A nanobody against Streptococcus pneumoniae deoxyribose-phosphate aldolase

Target sequence: MKLNKYIDHTLLKQDAKKKQIDSLLSEAREYGFASVCVNPTWVEHAKKGLEGTDVKVCTVVGFPLGATTSTVKAFETKEAIQNGADEIDMVINVGALKSGDLALVESDIRAVVEASGDKLVKVIIEACLLTDQEKVLACQLAQKAGADFVKTSTGFSTGGATIADVRLMRETVGPDMGVKAAGGARSYADALTFVEAGATRIGTSAGVAILKGELADGDY

Starting nanobody (VHH, 125 residues): EVQLVESGGGVVQPGGSLRLSCAASGFTLGAKSTYWYRQAAGIERELIAAITSEGSTNYVDSVKGRFTISRDNSENTMYLQMNSLRAEDTGLYYCARLVRGFTPSGDSEDGYVSWGQGTLVTVSS

The site on the aldolase took in helical residues around Arg110, Val113 and Lys144, loops bearing Asp118, Asp148, Asp176 and Thr200, and a helix near the N-terminus. The starting nanobody met this surface mainly through CDR1 (Thr28, Lys32 and Ser33) and CDR3 (Val99 to Thr103, and Tyr112). Numbering ran sequentially along each chain and followed no antibody scheme.

All structures and binding outcomes here were computed predictions, and none was measured experimentally. Each mutant was made from the best design so far, called the template, and compared with it.

Mutant 1. A31S made predicted binding much weaker. Ala31 in CDR1 had only grazed the target's Val113, Glu114, Gly117 and Ala145, and with serine the nanobody could not be placed with confidence. A hydroxyl may have been poorly accommodated beside the nonpolar valine and alanine, although such light contacts did not explain so large a loss. Ala31 was kept.

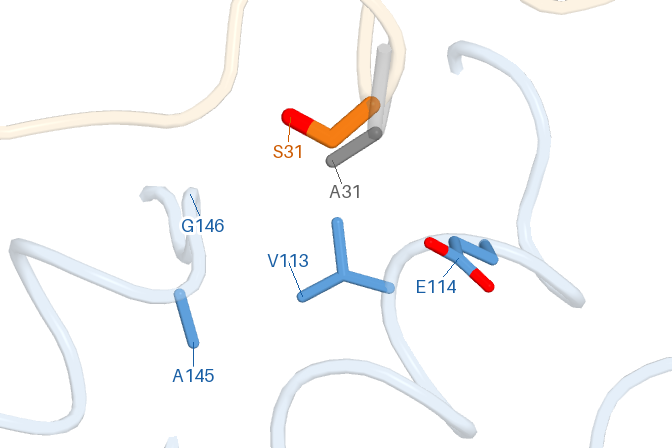
A31S beside target Val113, Glu114, Ala145 and Gly146, with the old side chain in gray, the new one in orange and target residues in blue. Dashes in these pictures mark polar contacts in a single prediction; the text counts only contacts that most of the models share.

Mutant 2. For R100K, predicted binding to the target was much lower. Arg100 in CDR3 had formed a salt bridge with the target's Asp148, lain against Leu120 and hydrogen-bonded to the backbone of Asp118 and Lys119. Lysine preserved the charge but gave no reliable pose. Its single amine probably could not span the partners reached by arginine's broad guanidinium group. The template was unchanged.

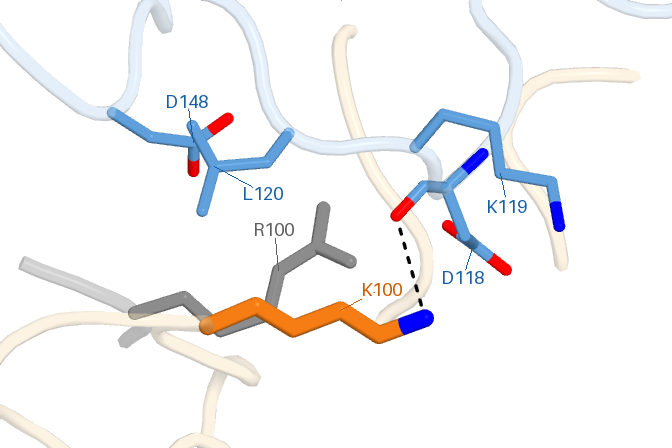
R100K with target Asp118, Lys119, Leu120 and Asp148.

Mutant 3. K32R was computed against the template, and the outcome was positive for binding. Lys32 in CDR1 had rested on the target's Val113, hydrogen-bonded to the Lys119 backbone and paired with Asp148. Arginine retained all of this and added hydrogen bonds to target Ser116 and the Gly146 backbone, while the binder's Arg100 gained packing against Asp148. The additional donors appeared to suit a site lined with oxygen acceptors. This mutant became the template.

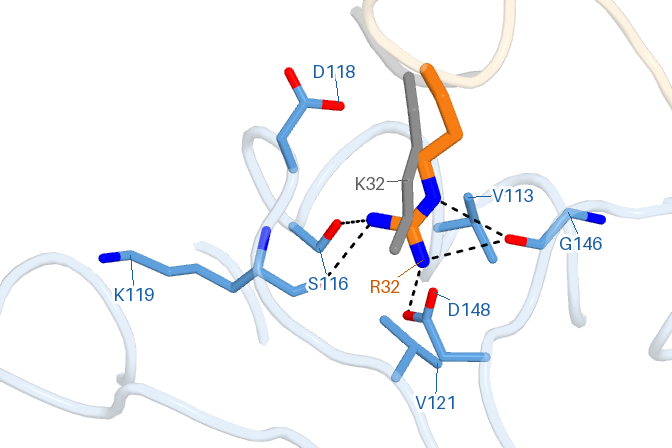
K32R among target Val113, Ser116, Asp118, Lys119, Gly146 and Asp148.

Mutant 4. The modeled complex suggested that G26A+F102P tightened binding relative to the template. In CDR1, Ala26 brushed the target's Gln143 and Lys144 just as glycine had. In CDR3, Phe102 had made only glancing contact with target Thr200 in the template, whereas Pro102 packed against Asp176. Both replacements restricted backbone freedom and may have steadied their loops, but this comparison could not apportion the gain. Both were carried forward.

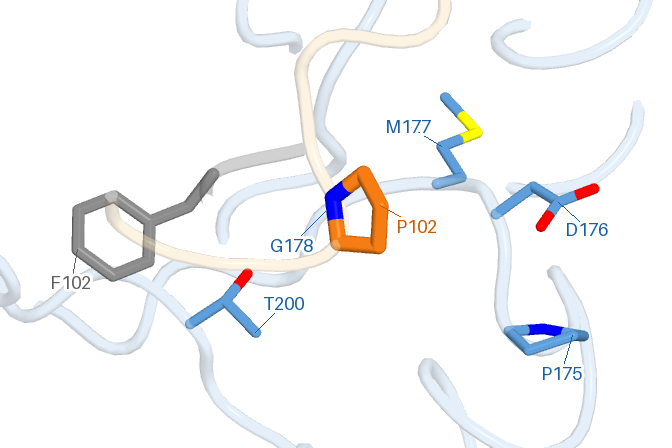
F102P, with the old binder laid onto the new pose, near target Pro175, Asp176, Met177, Gly178 and Thr200.

Mutant 5. For predicted binding to the target, S33T was beneficial. Ser33 in CDR1 had hydrogen-bonded to target Asp118 through both its backbone and its side chain, and threonine did the same, so the contacts did not explain the gain. The branched side chain may have held the hydroxyl more firmly in position. Thr33 entered the template.

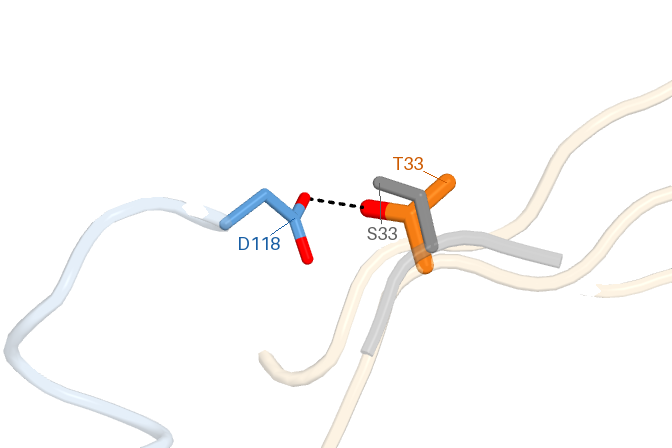
S33T next to target Asp118.

Mutant 6. Under V99F, modeled binding was worse. Val99 in CDR3 had sat against the target's Asp176. Phenylalanine reached Met177 as well, but the pose shifted. The binder's Arg97 gained packing on target Gly146 and hydrogen bonds to the backbone of Gly146 and Ala147. In exchange, binder Arg32 lost its hydrogen bond to Ser116, and the backbones of binder Thr33 and Gly101 lost theirs to Asp118 and Thr200, respectively. The bulky ring seemed to have pushed both loops out of a better arrangement, and Val99 was retained.

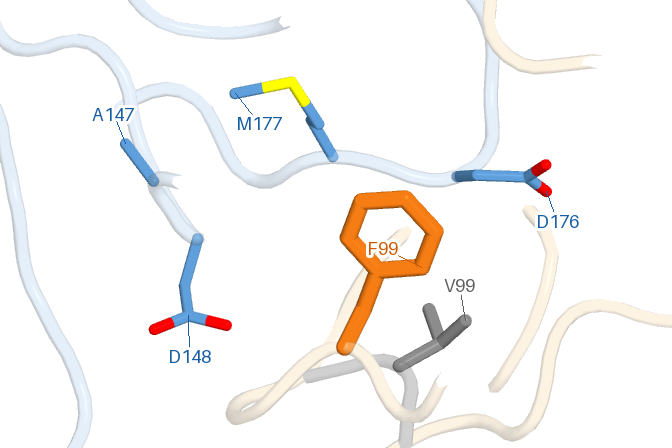
V99F with target Ala147, Asp148, Asp176 and Met177.

Mutant 7. R100N made computed binding much weaker. Arg100 had linked the target's Asp148 to the backbone of Asp118 and Lys119 while lying along Leu120, and asparagine yielded no dependable complex. The short, neutral amide could donate hydrogen bonds, but presumably lacked the reach and charge. Taken with the lysine result, this suggested that the position needed arginine's shape as well as its charge. Arg100 stayed.

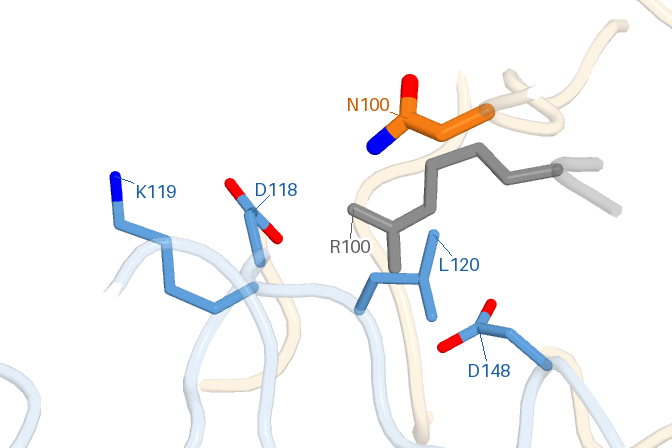
R100N beside target Asp118, Lys119, Leu120 and Asp148.

Mutant 8. For R97L+Y112V, predicted binding was much lower. Both CDR3 residues had faced the target's Asp176, Arg97 making marginal contact and Tyr112 a hydrogen bond. With aliphatic side chains at both positions, the placement of the nanobody became uncertain. Removing a hydroxyl and a nearby positive charge plausibly left the aspartate poorly partnered, though neither replacement was tested alone. Neither was kept.

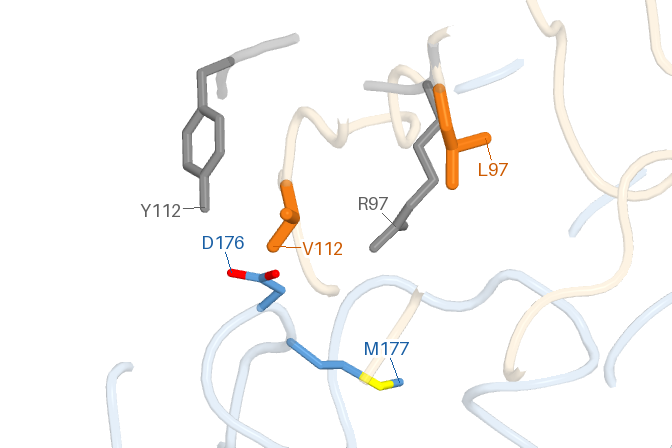
R97L+Y112V, with the mutant laid onto the earlier design's pose, near target Asp176 and Met177.

Mutant 9. The reversion A26G, computed against the template, came out negative for binding. Either residue only skimmed the target's Gln143 and Lys144, and the differences lay elsewhere. Binder Phe27 lost its packing on target Gly146, and binder Arg32 lost a salt bridge to Asp118 that it had acquired by this stage. On the other side, binder Thr28 gained a hydrogen bond to target Arg110, and binder Glu1 no longer lay near the like-charged Asp176. Alanine thus appeared to help indirectly, perhaps by shaping CDR1, and probably accounted for at least some of the gain in mutant 4. Ala26 remained.

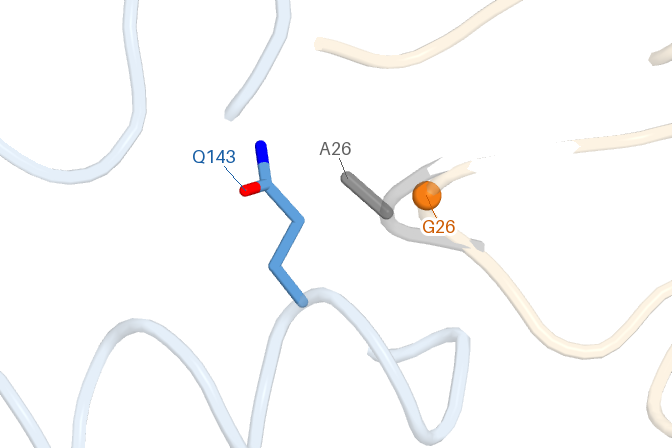
A26G next to target Gln143.

Mutant 10. The modeled complex suggested that G30H greatly loosened binding relative to the template. Gly30 in CDR1 had lightly touched the target's Glu114, and histidine added only a faint contact with Arg110. The one interaction lost was the unfavorable approach of binder Glu1 to target Asp176, so the contacts did not account for the result. The loop may have needed a backbone conformation that favored glycine. The template was left as it was.

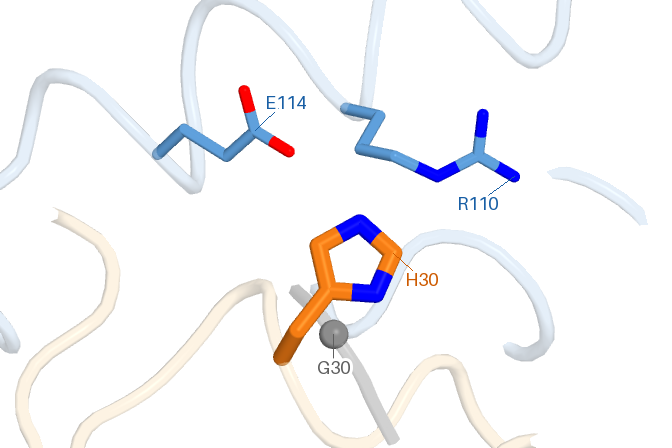
G30H with target Arg110 and Glu114.

Mutant 11. For predicted binding, V99R was very harmful. Valine's packing against target Asp176 gave way to slight contacts with Asp148 and Asp176, and the new arginine formed a salt bridge with neither. The binder also lost the salt bridge from Arg100 to Asp148 and the hydrogen bonds from Gly101 to Thr200 and from Tyr112 to Asp176. As with phenylalanine, a larger side chain seemed to disturb its neighbors, even though its charge complemented the acidic surface. Val99 was again retained.

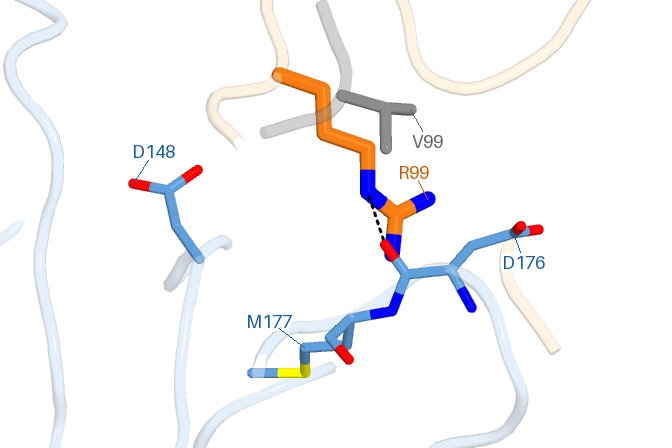
V99R near target Asp148, Asp176 and Met177.

Mutant 12. Under T103D, computed binding was worse. In the starting design, Thr103 of CDR3 had contacted the target's Lys5, Tyr6 and Thr200, but in the template it had no consistent partner, and aspartate found none either. Direct contacts therefore offered no explanation. Added negative charge near an aspartate-rich site, or a change in loop shape, may have been responsible. Thr103 was kept.

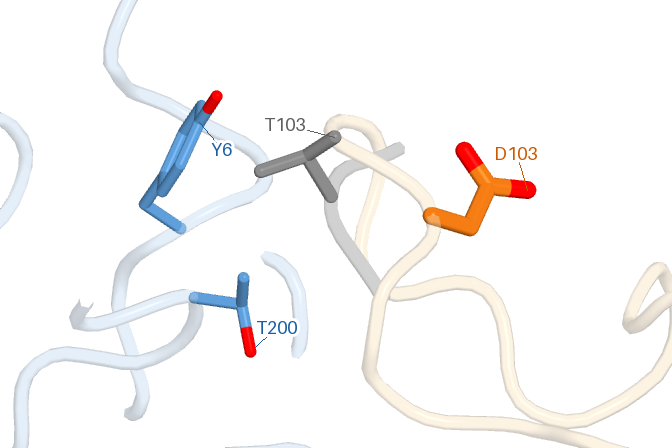
T103D with target Tyr6 and Thr200.

Mutant 13. R32F made predicted binding much weaker. Besides resting on the target's Val113, Arg32 had formed salt bridges with Asp118 and Asp148 and hydrogen bonds with Ser116 and the backbone of Lys119 and Gly146. No trustworthy pose emerged with phenylalanine. The ring might have suited the valine, but it could supply none of the polar interactions, which probably explained the loss. The replacement was dropped.

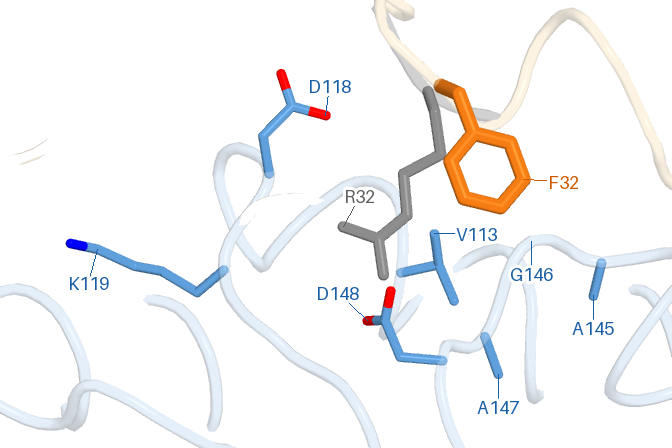
R32F, with the mutant laid onto the earlier design's pose, among target Val113, Asp118, Lys119, Gly146 and Asp148.

Mutant 14. For R100K+G101P, modeled binding was much lower. In the template, Arg100 had engaged the target's Asp118, Lys119, Leu120 and Asp148, and the Gly101 backbone had hydrogen-bonded to target Thr200. The mutant had no well-defined binding mode. Proline, with its constrained backbone and no amide hydrogen, could have disrupted the bond to Thr200. However, R100K alone had already been very damaging in an earlier template, so the effect of proline could not be judged. Neither replacement was adopted.

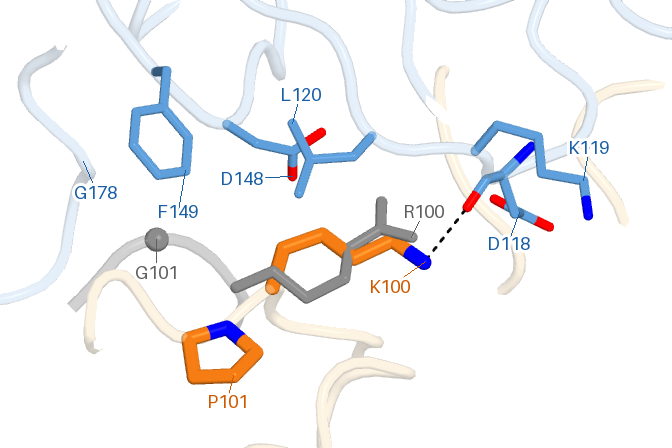
R100K+G101P with target Asp118, Lys119, Leu120, Asp148, Phe149 and Gly178.

Mutant 15. The reversion R32K was computed against the template, and the outcome was strongly negative for binding. Arg32 had tied together the target's Ser116, Asp118, Lys119, Gly146 and Asp148, and with lysine the complex could no longer be modeled confidently. This agreed in direction with mutant 3 and suggested that one amine could not sustain the network. The contacts did not show why lysine had supported a pose in the starting design but failed to here. Arg32 stayed.

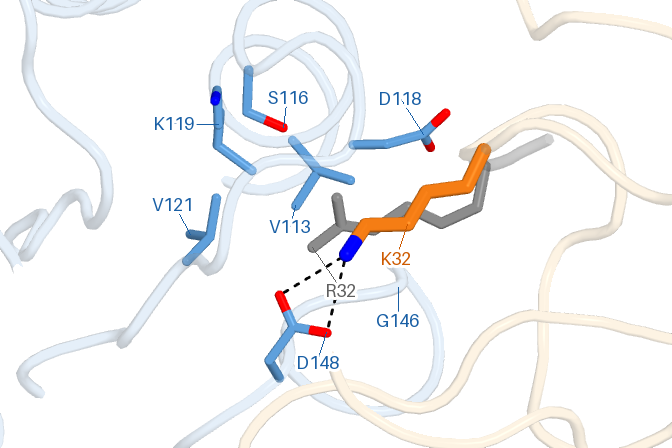
R32K among target Val113, Ser116, Asp118, Lys119, Gly146 and Asp148.

The best design overall was mutant 5, which carried G26A+K32R+S33T+F102P. Its predicted binding was far better than that of the starting nanobody, and its interface was modeled with moderate confidence.

Final sequence: EVQLVESGGGVVQPGGSLRLSCAASAFTLGARTTYWYRQAAGIERELIAAITSEGSTNYVDSVKGRFTISRDNSENTMYLQMNSLRAEDTGLYYCARLVRGPTPSGDSEDGYVSWGQGTLVTVSS

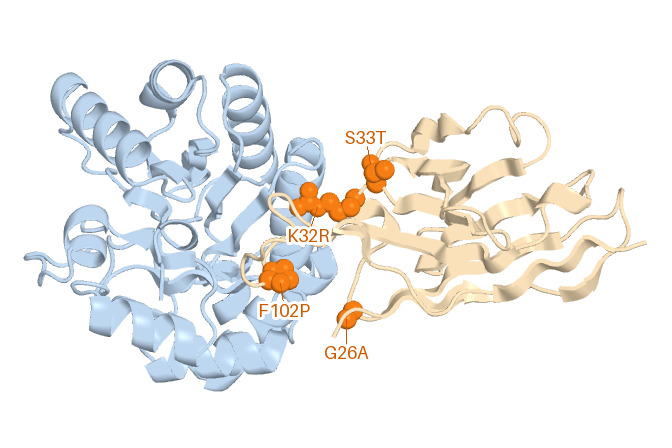
The whole final complex, with the target in pale blue, the binder in pale orange and the side chains that differ from the start as orange spheres.

The predictions favored a binder anchored by arginines at positions 32 and 100. Both paired with the target's Asp148 and hydrogen-bonded to the backbone of the loop containing Asp118 and Lys119. Positive charge alone appeared insufficient, since lysine did worse at each position. Around these anchors, the predictions favored threonine at 33 to hydrogen-bond with target Asp118, a compact valine at 99 against target Asp176, and alanine over glycine at 26.

The best model also had binder Thr28 and Gly101 hydrogen-bonded to target Lys144 and Thr200, respectively, and binder Arg97, Pro102 and Tyr112 gathered around target Asp176. Binder Val2, Phe27 and Pro104 added packing against target Gln143, Gly146 and Tyr6, in that order. The separate contributions of these residues were not established.

The predictions argued against giving up either anchoring arginine, placing a large aromatic or basic side chain at 99, or making 97 and 112 aliphatic together. They also disfavored histidine at 30, serine at 31 and aspartate at 103, so even binder positions with little direct contact were not free to vary.